The target is a DUF1413 domain-containing protein from Bacillota.

Target sequence: MKVNVDTSLNDLFNIATTTLQDVDQGEEFIVKDLFRGVEWKRIAKGNRTKLGSMFFAFANGEGNELIQPLGKTPQNQQIYKKL

Starting minibinder: QYITKEEIATIRRVMASSEYLTIIANAFFSSGKGKYSMEKFMEVLRYFRSNTDDKDELRKIDEVLAFLESR

The two are predicted to dock like this:
Amino acid sequence: MKVNVDTSLNDLFNIATTTLQDVDQGEEFIVKDLFRGVEWKRIAKGNRTKLGSMFFAFANGEGNELIQPLGKTPQNQQIYKKL
Amino acid sequence: QYITKEEIATIRRVMASSEYLTIIANAFFSSGKGKYSMEKFMEVLRYFRSNTDDKDELRKIDEVLAFLESR
Repeated sequence: MKVNVDTSLNDLFNIATTTLQDVDQGEEFIVKDLFRGVEWKRIAKGNRTKLGSMFFAFANGEGNELIQPLGKTPQNQQIYKKL
Repeated sequence: QYITKEEIATIRRVMASSEYLTIIANAFFSSGKGKYSMEKFMEVLRYFRSNTDDKDELRKIDEVLAFLESR
């Protein structure tokens, strides 16, 4: 699926969780890392914030055995560890 | 402590009034068949509470927090 400015939050979330399947156990990442660099730039800032919130909710809920929230980067981006 | 299936249904009903809150609930609970920590869900709600200025969303978040605190 092509990521552009019109891509829905649900589609963005599904793209991210699909990419997460290829993240190795023990790797640390931020949500931005689950997208190609050009893809991330296409996502509107408001949707990037909302996607981050969705991922935090996922990590604490349904995804709690898949990823673990860690601290934040100096740029205030939530870090996760693949479990 | 875990959130029960009946409590999930109540939470989803309260949050259904907002598209964004519905999306958050779906990200957390998904199918609703897992084990969902009450403490972690309240942490997520407080996180959203601090990041929204929508008065209806704030009211609904507080309603869910009160519901969970009252059990």

Every structure and outcome we discuss is computed, and none is measured at the bench.

Our first step pairs F48Y with N51E in the binder's third helix, and predicted binding improves greatly. Tyr48 rests against the target's Ser53, which Phe48 only grazed. Where Asn51 had no steady partner, Glu51 meets target Thr49 and hydrogen-bonds to Ser53. The longer reach of either side chain may help, and both carry forward.

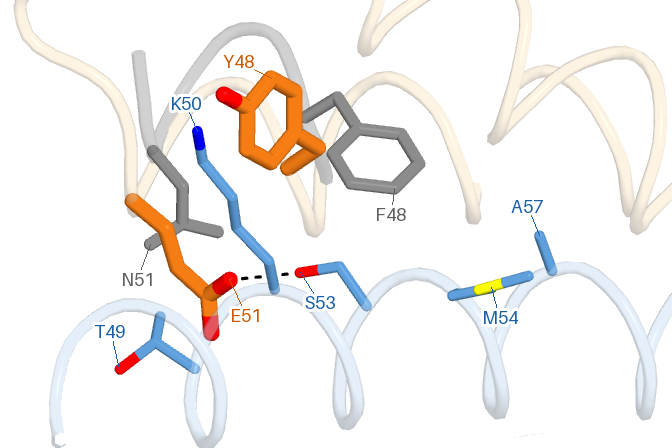
N51E and F48Y near target Thr49 and Ser53, with old side chains gray, new ones orange and target residues blue. Throughout, dashed lines are the polar contacts of just the one model drawn; only those that persist from model to model count as bonds in the text.

Next we flag I24Q with S30N as probably far looser than the best design so far. In the second helix, Gln24 trades target Ala57 for Met54, hydrogen-bonding to its backbone, while Asn30 in the loop still touches target Glu62. A polar amide may suit this greasy patch poorly, though neither replacement is tested alone.

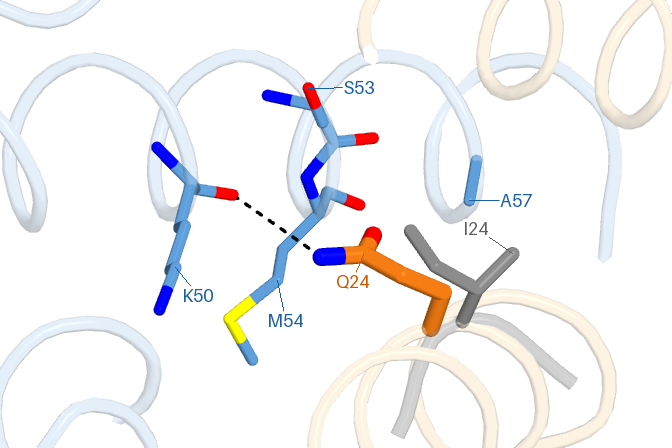
I24Q beside target Ser53, Met54 and Ala57.

As a variant of the best design so far, M15F is predicted to bind about equally well. Neither side chain at this first-helix position steadily touches the target, and we keep methionine.

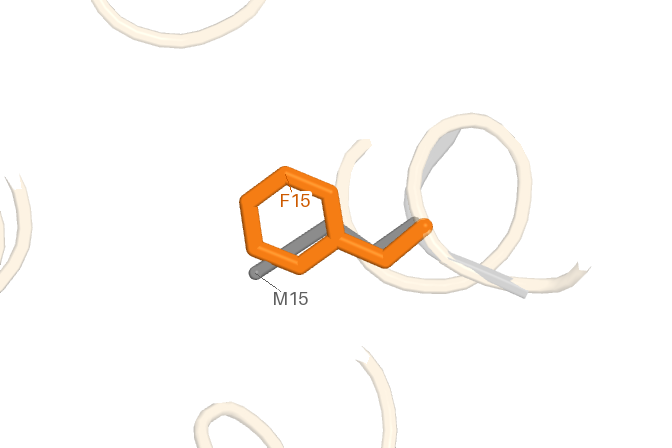
M15F, with no target residue close enough to draw.

The model suggests that F28N, Y36R and E51R together leave affinity far lower. Binder Phe28 had covered target Ala57, Asn60 and Gly61, while Tyr36 and Glu51 hydrogen-bonded to target Glu62 and Ser53, respectively. The variant cannot be placed reliably, so we have no new contacts to interpret.

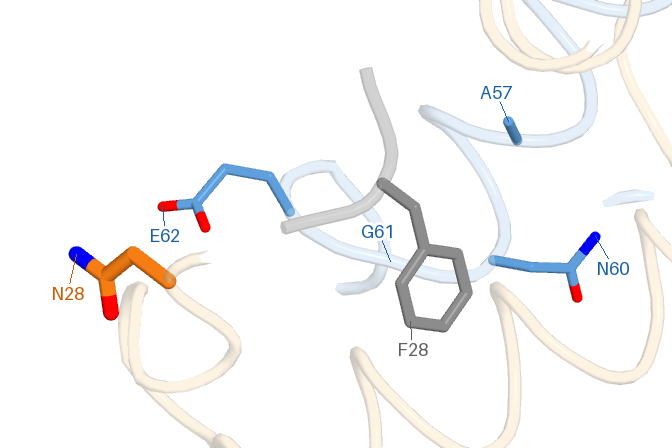
F28N laid onto the earlier pose, near target Ala57, Asn60, Gly61 and Glu62.

The expected effect of Y20F with V44P on affinity is strongly detrimental. Lacking the hydroxyl, Phe20 loses hydrogen bonds to the backbone of target Lys50 and Met54. Pro44 keeps valine's partners, but proline may distort the third helix, where Glu51 loses its bond to target Ser53.

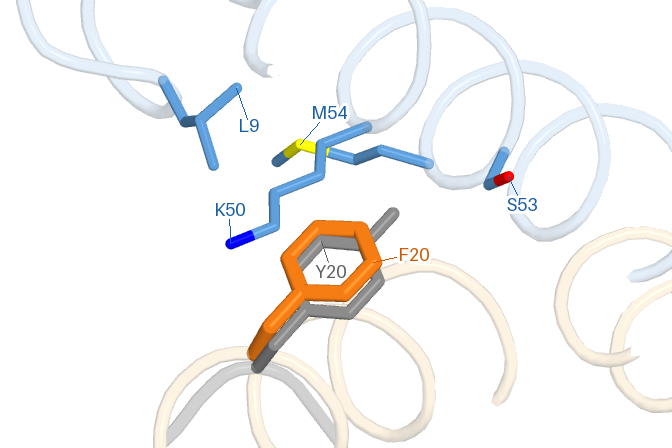
Y20F among target Leu9, Lys50, Ser53 and Met54.

If we build in Y20R, I23V and Y48G, the target should find a much looser partner, by prediction. Arg20 retains only target Lys50, and Gly48 hardly reaches target Ser53, although Val23 adds target Leu9. Losing both rings plausibly costs packing, and glycine may also loosen its helix.

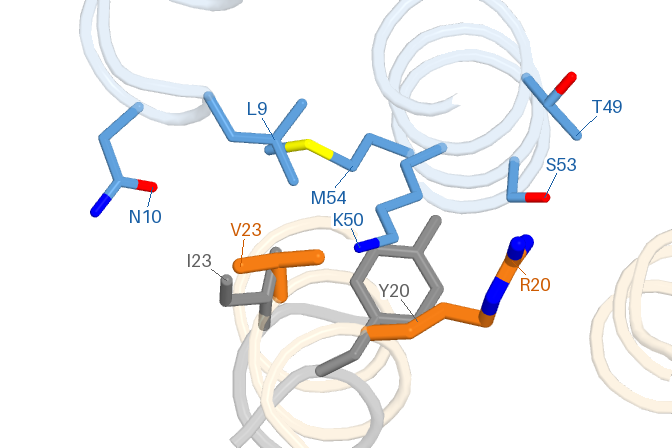
Y20R and I23V near target Leu9, Lys50 and Met54.

For I24M, F28V and S30K, the computed call is greatly weakened binding. Met24 only brushes target Ala57, and Val28 keeps that residue but loses the target's Asn60, Gly61 and Glu62. Lys30 still touches Glu62. Thinner packing along the binder's second helix is a likely cause.

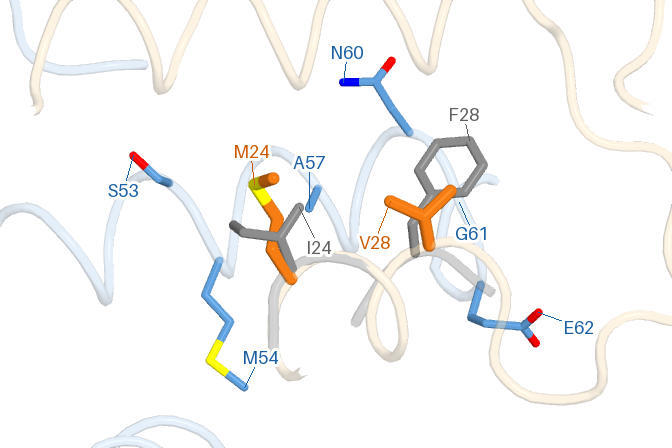
F28V and I24M near target Ala57, Asn60 and Gly61.

We flag M15F, Y20I and S30G as probably tighter in the model than the best design so far. Phe15 has no steady target contact, Ile20 keeps only target Lys50, without tyrosine's hydrogen bonds, and Gly30 nearly lets go of target Glu62. Binder Ile23 gains target Leu9, but the contacts do not really explain the gain. All three replacements carry forward.

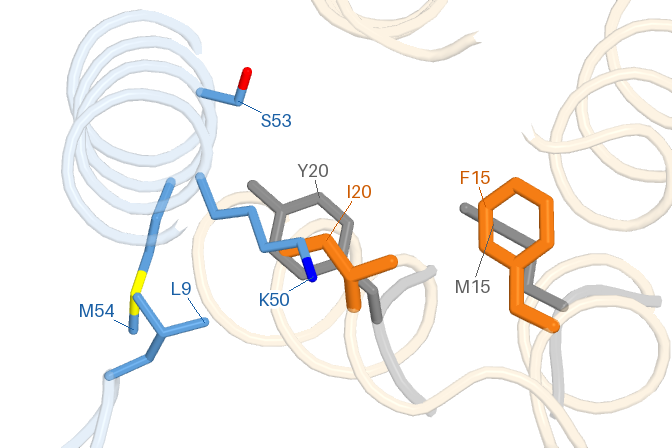
Y20I and M15F, with target Leu9, Lys50, Ser53 and Met54.

The variant with A27Y, F29R and Y47L is predicted to be a far weaker binder. Ala27 had nestled against target Met54 and Phe58, Phe29 skimmed target Glu62, and Tyr47 lay on target Ser53 and Phe56. No trustworthy arrangement emerges afterward, so crowding by Tyr27 remains a guess.

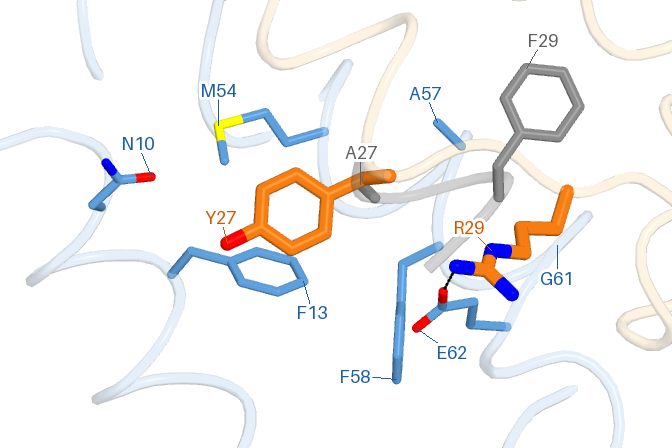
A27Y and F29R near target Met54, Phe58 and Glu62.

The model suggests that E51Y leaves affinity about where it was. Tyr51 keeps the contact with target Thr49 and adds hydrogen bonds to target Lys72 and Asn76. Such bonds may merely replace bonds to water, and Glu51 stays.

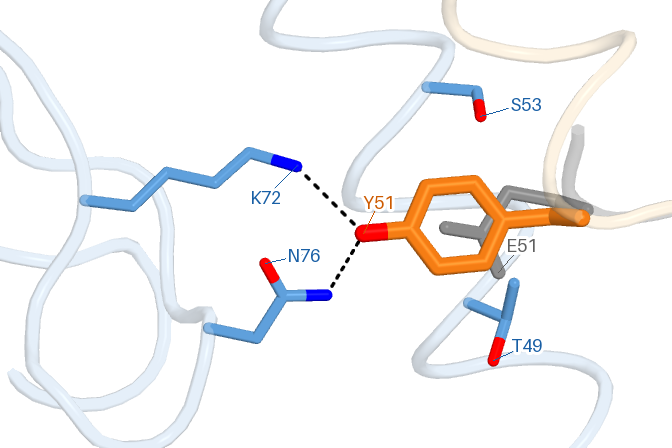
E51Y beside target Thr49, Lys72 and Asn76.

The expected effect of I23L on affinity is beneficial. Leu23 touches the same target residues, Leu9 and Met54, but binder Ile20 and Ile24 now reach Met54 too, and Ala27 meets target Phe13. Moving the side chain's branch outward seems to let the helix settle onto this hydrophobic patch. We keep Leu23.

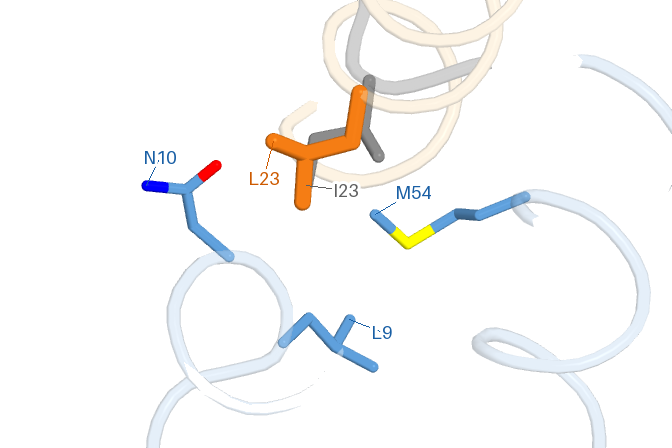
I23L beside target Leu9, Asn10 and Met54.

With F28L and Y48E engineered in, the target is predicted to find a looser partner. Leu28 preserves the backbone hydrogen bond with target Glu62 but loses target Asn60, while Glu48 swaps packing against target Ser53 for a hydrogen bond. Binder Ile20 and Ile24 also leave target Met54, so reduced packing may be responsible.

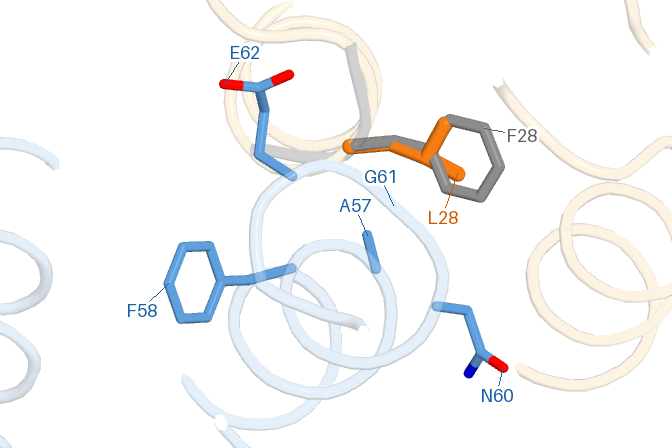
F28L near target Ala57, Asn60, Gly61 and Glu62.

For L23I with A27E, the computed call is much weaker binding. Returning to Ile23 undoes a favorable replacement, and binder Ile20 and Ile24 again lose target Met54. Glu27 gains contacts, but puts a charge against the target's Phe13, Met54 and Phe58, where shedding water is probably costly.

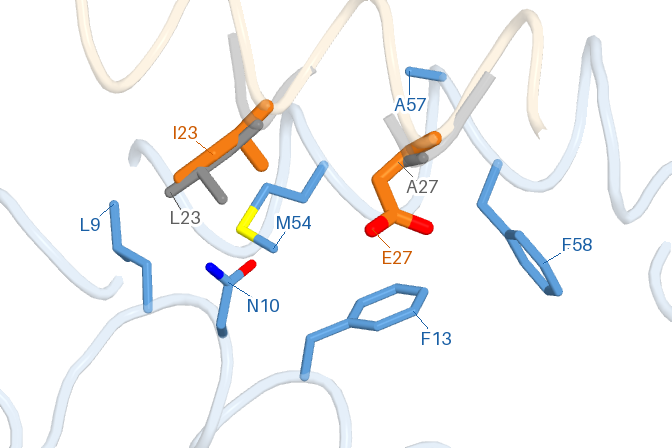
A27E and L23I near target Leu9, Phe13, Met54 and Phe58.

We flag Y47E as probably indistinguishable in modelled affinity from the best design so far. Glu47 holds on to target Phe56, gives up target Ser53 and forms a salt bridge with target Lys72. The exchange appears to balance, and Tyr47 stays.

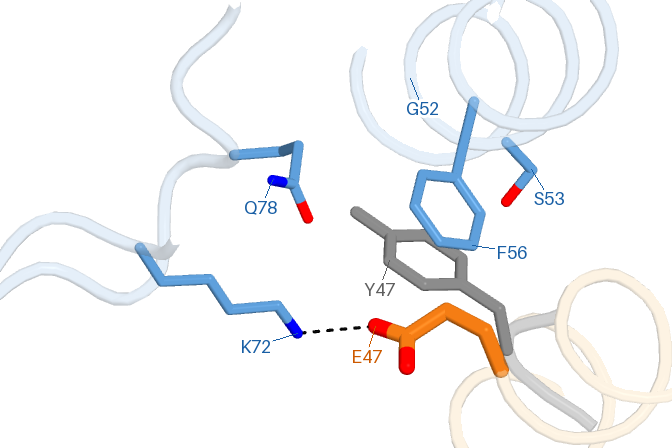
Y47E beside target Ser53, Phe56 and Lys72.

The variant carrying I20W and L23M is predicted to bind far more weakly. Trp20 adds target Leu9 and Ser53, and Met23 adds target Asn10. Yet binder Ala27, Glu43 and Tyr47 each lose a partner, suggesting that extra bulk shifts the fit elsewhere.

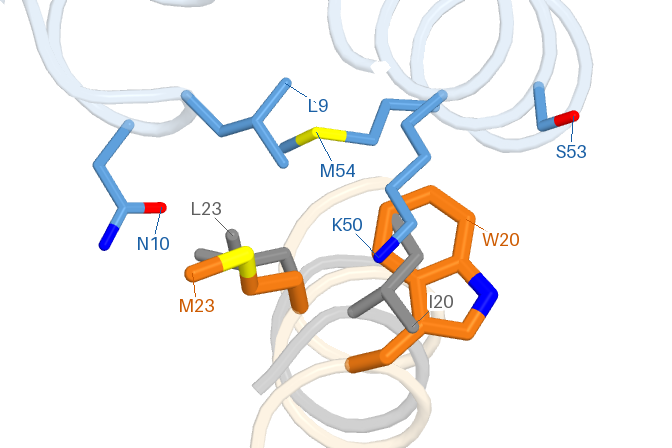
I20W and L23M among target Leu9, Asn10, Ser53 and Met54.

The model suggests that F28W leaves affinity lower than before. Trp28 keeps phenylalanine's contacts and adds a hydrogen bond to the backbone of target Asn60, but binder Ala27 loses target Phe58. The larger ring may push its neighbor out of place.

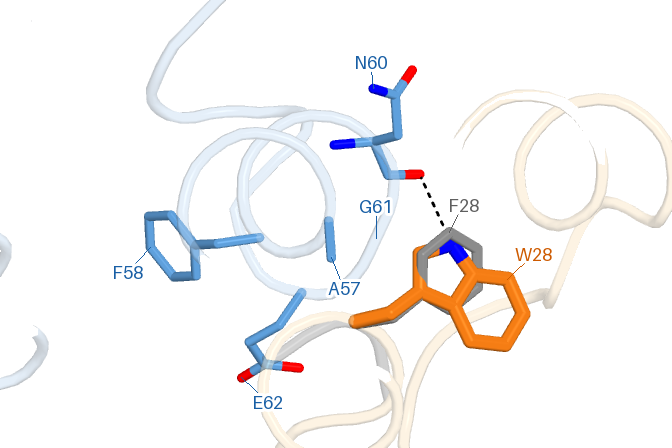
F28W near target Ala57, Phe58 and Asn60.

From L58K, essentially no effect on affinity is expected. Neither leucine nor lysine at this position in the binder's fourth helix steadily touches the target, so we keep leucine.

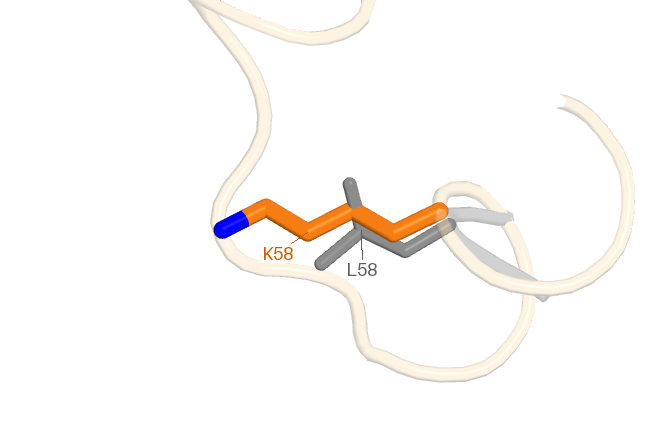
L58K, with no target residue close enough to draw.

The best design overall comes from the I23L step. It carries M15F, Y20I, I23L, S30G, F48Y and N51E, and is predicted to bind far better than the start, with a confidently modelled interface.

Final sequence: QYITKEEIATIRRVFASSEILTLIANAFFGSGKGKYSMEKFMEVLRYYRSETDDKDELRKIDEVLAFLESR

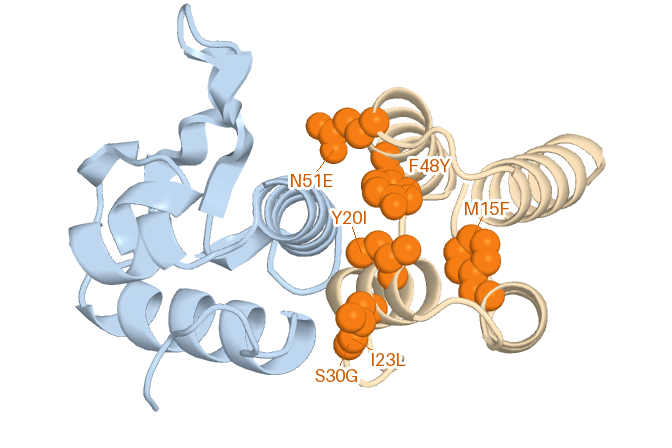
The final complex, with the target pale blue, the binder pale orange and side chains that differ from the start as orange spheres.

So what does this target want? The predictions favor closely fitting hydrophobic side chains on the binder's second helix: Ile20, Leu23 and Ile24 around target Met54, and small Ala27 against target Phe13 and Phe58. Binder Phe28 covers target Ala57, Asn60 and Gly61, outperforming tryptophan, and every combination that shrinks it fares worse. Its backbone and binder Tyr36 both hydrogen-bond to target Glu62.

On the third helix, the predictions favor keeping Val44 against target Phe56 and pairing Tyr48 with Glu51 near target Ser53. Binder positions 47 and 51 each accept tyrosine or glutamate, and single replacements away from the interface change little. Proline or glycine in this helix, polar residues at 24, bulk or charge at 27 and tryptophan at 20 all look worth avoiding, though that evidence comes from combined replacements. Throughout, the predictions appear to reward a snug fit more reliably than an extra hydrogen bond.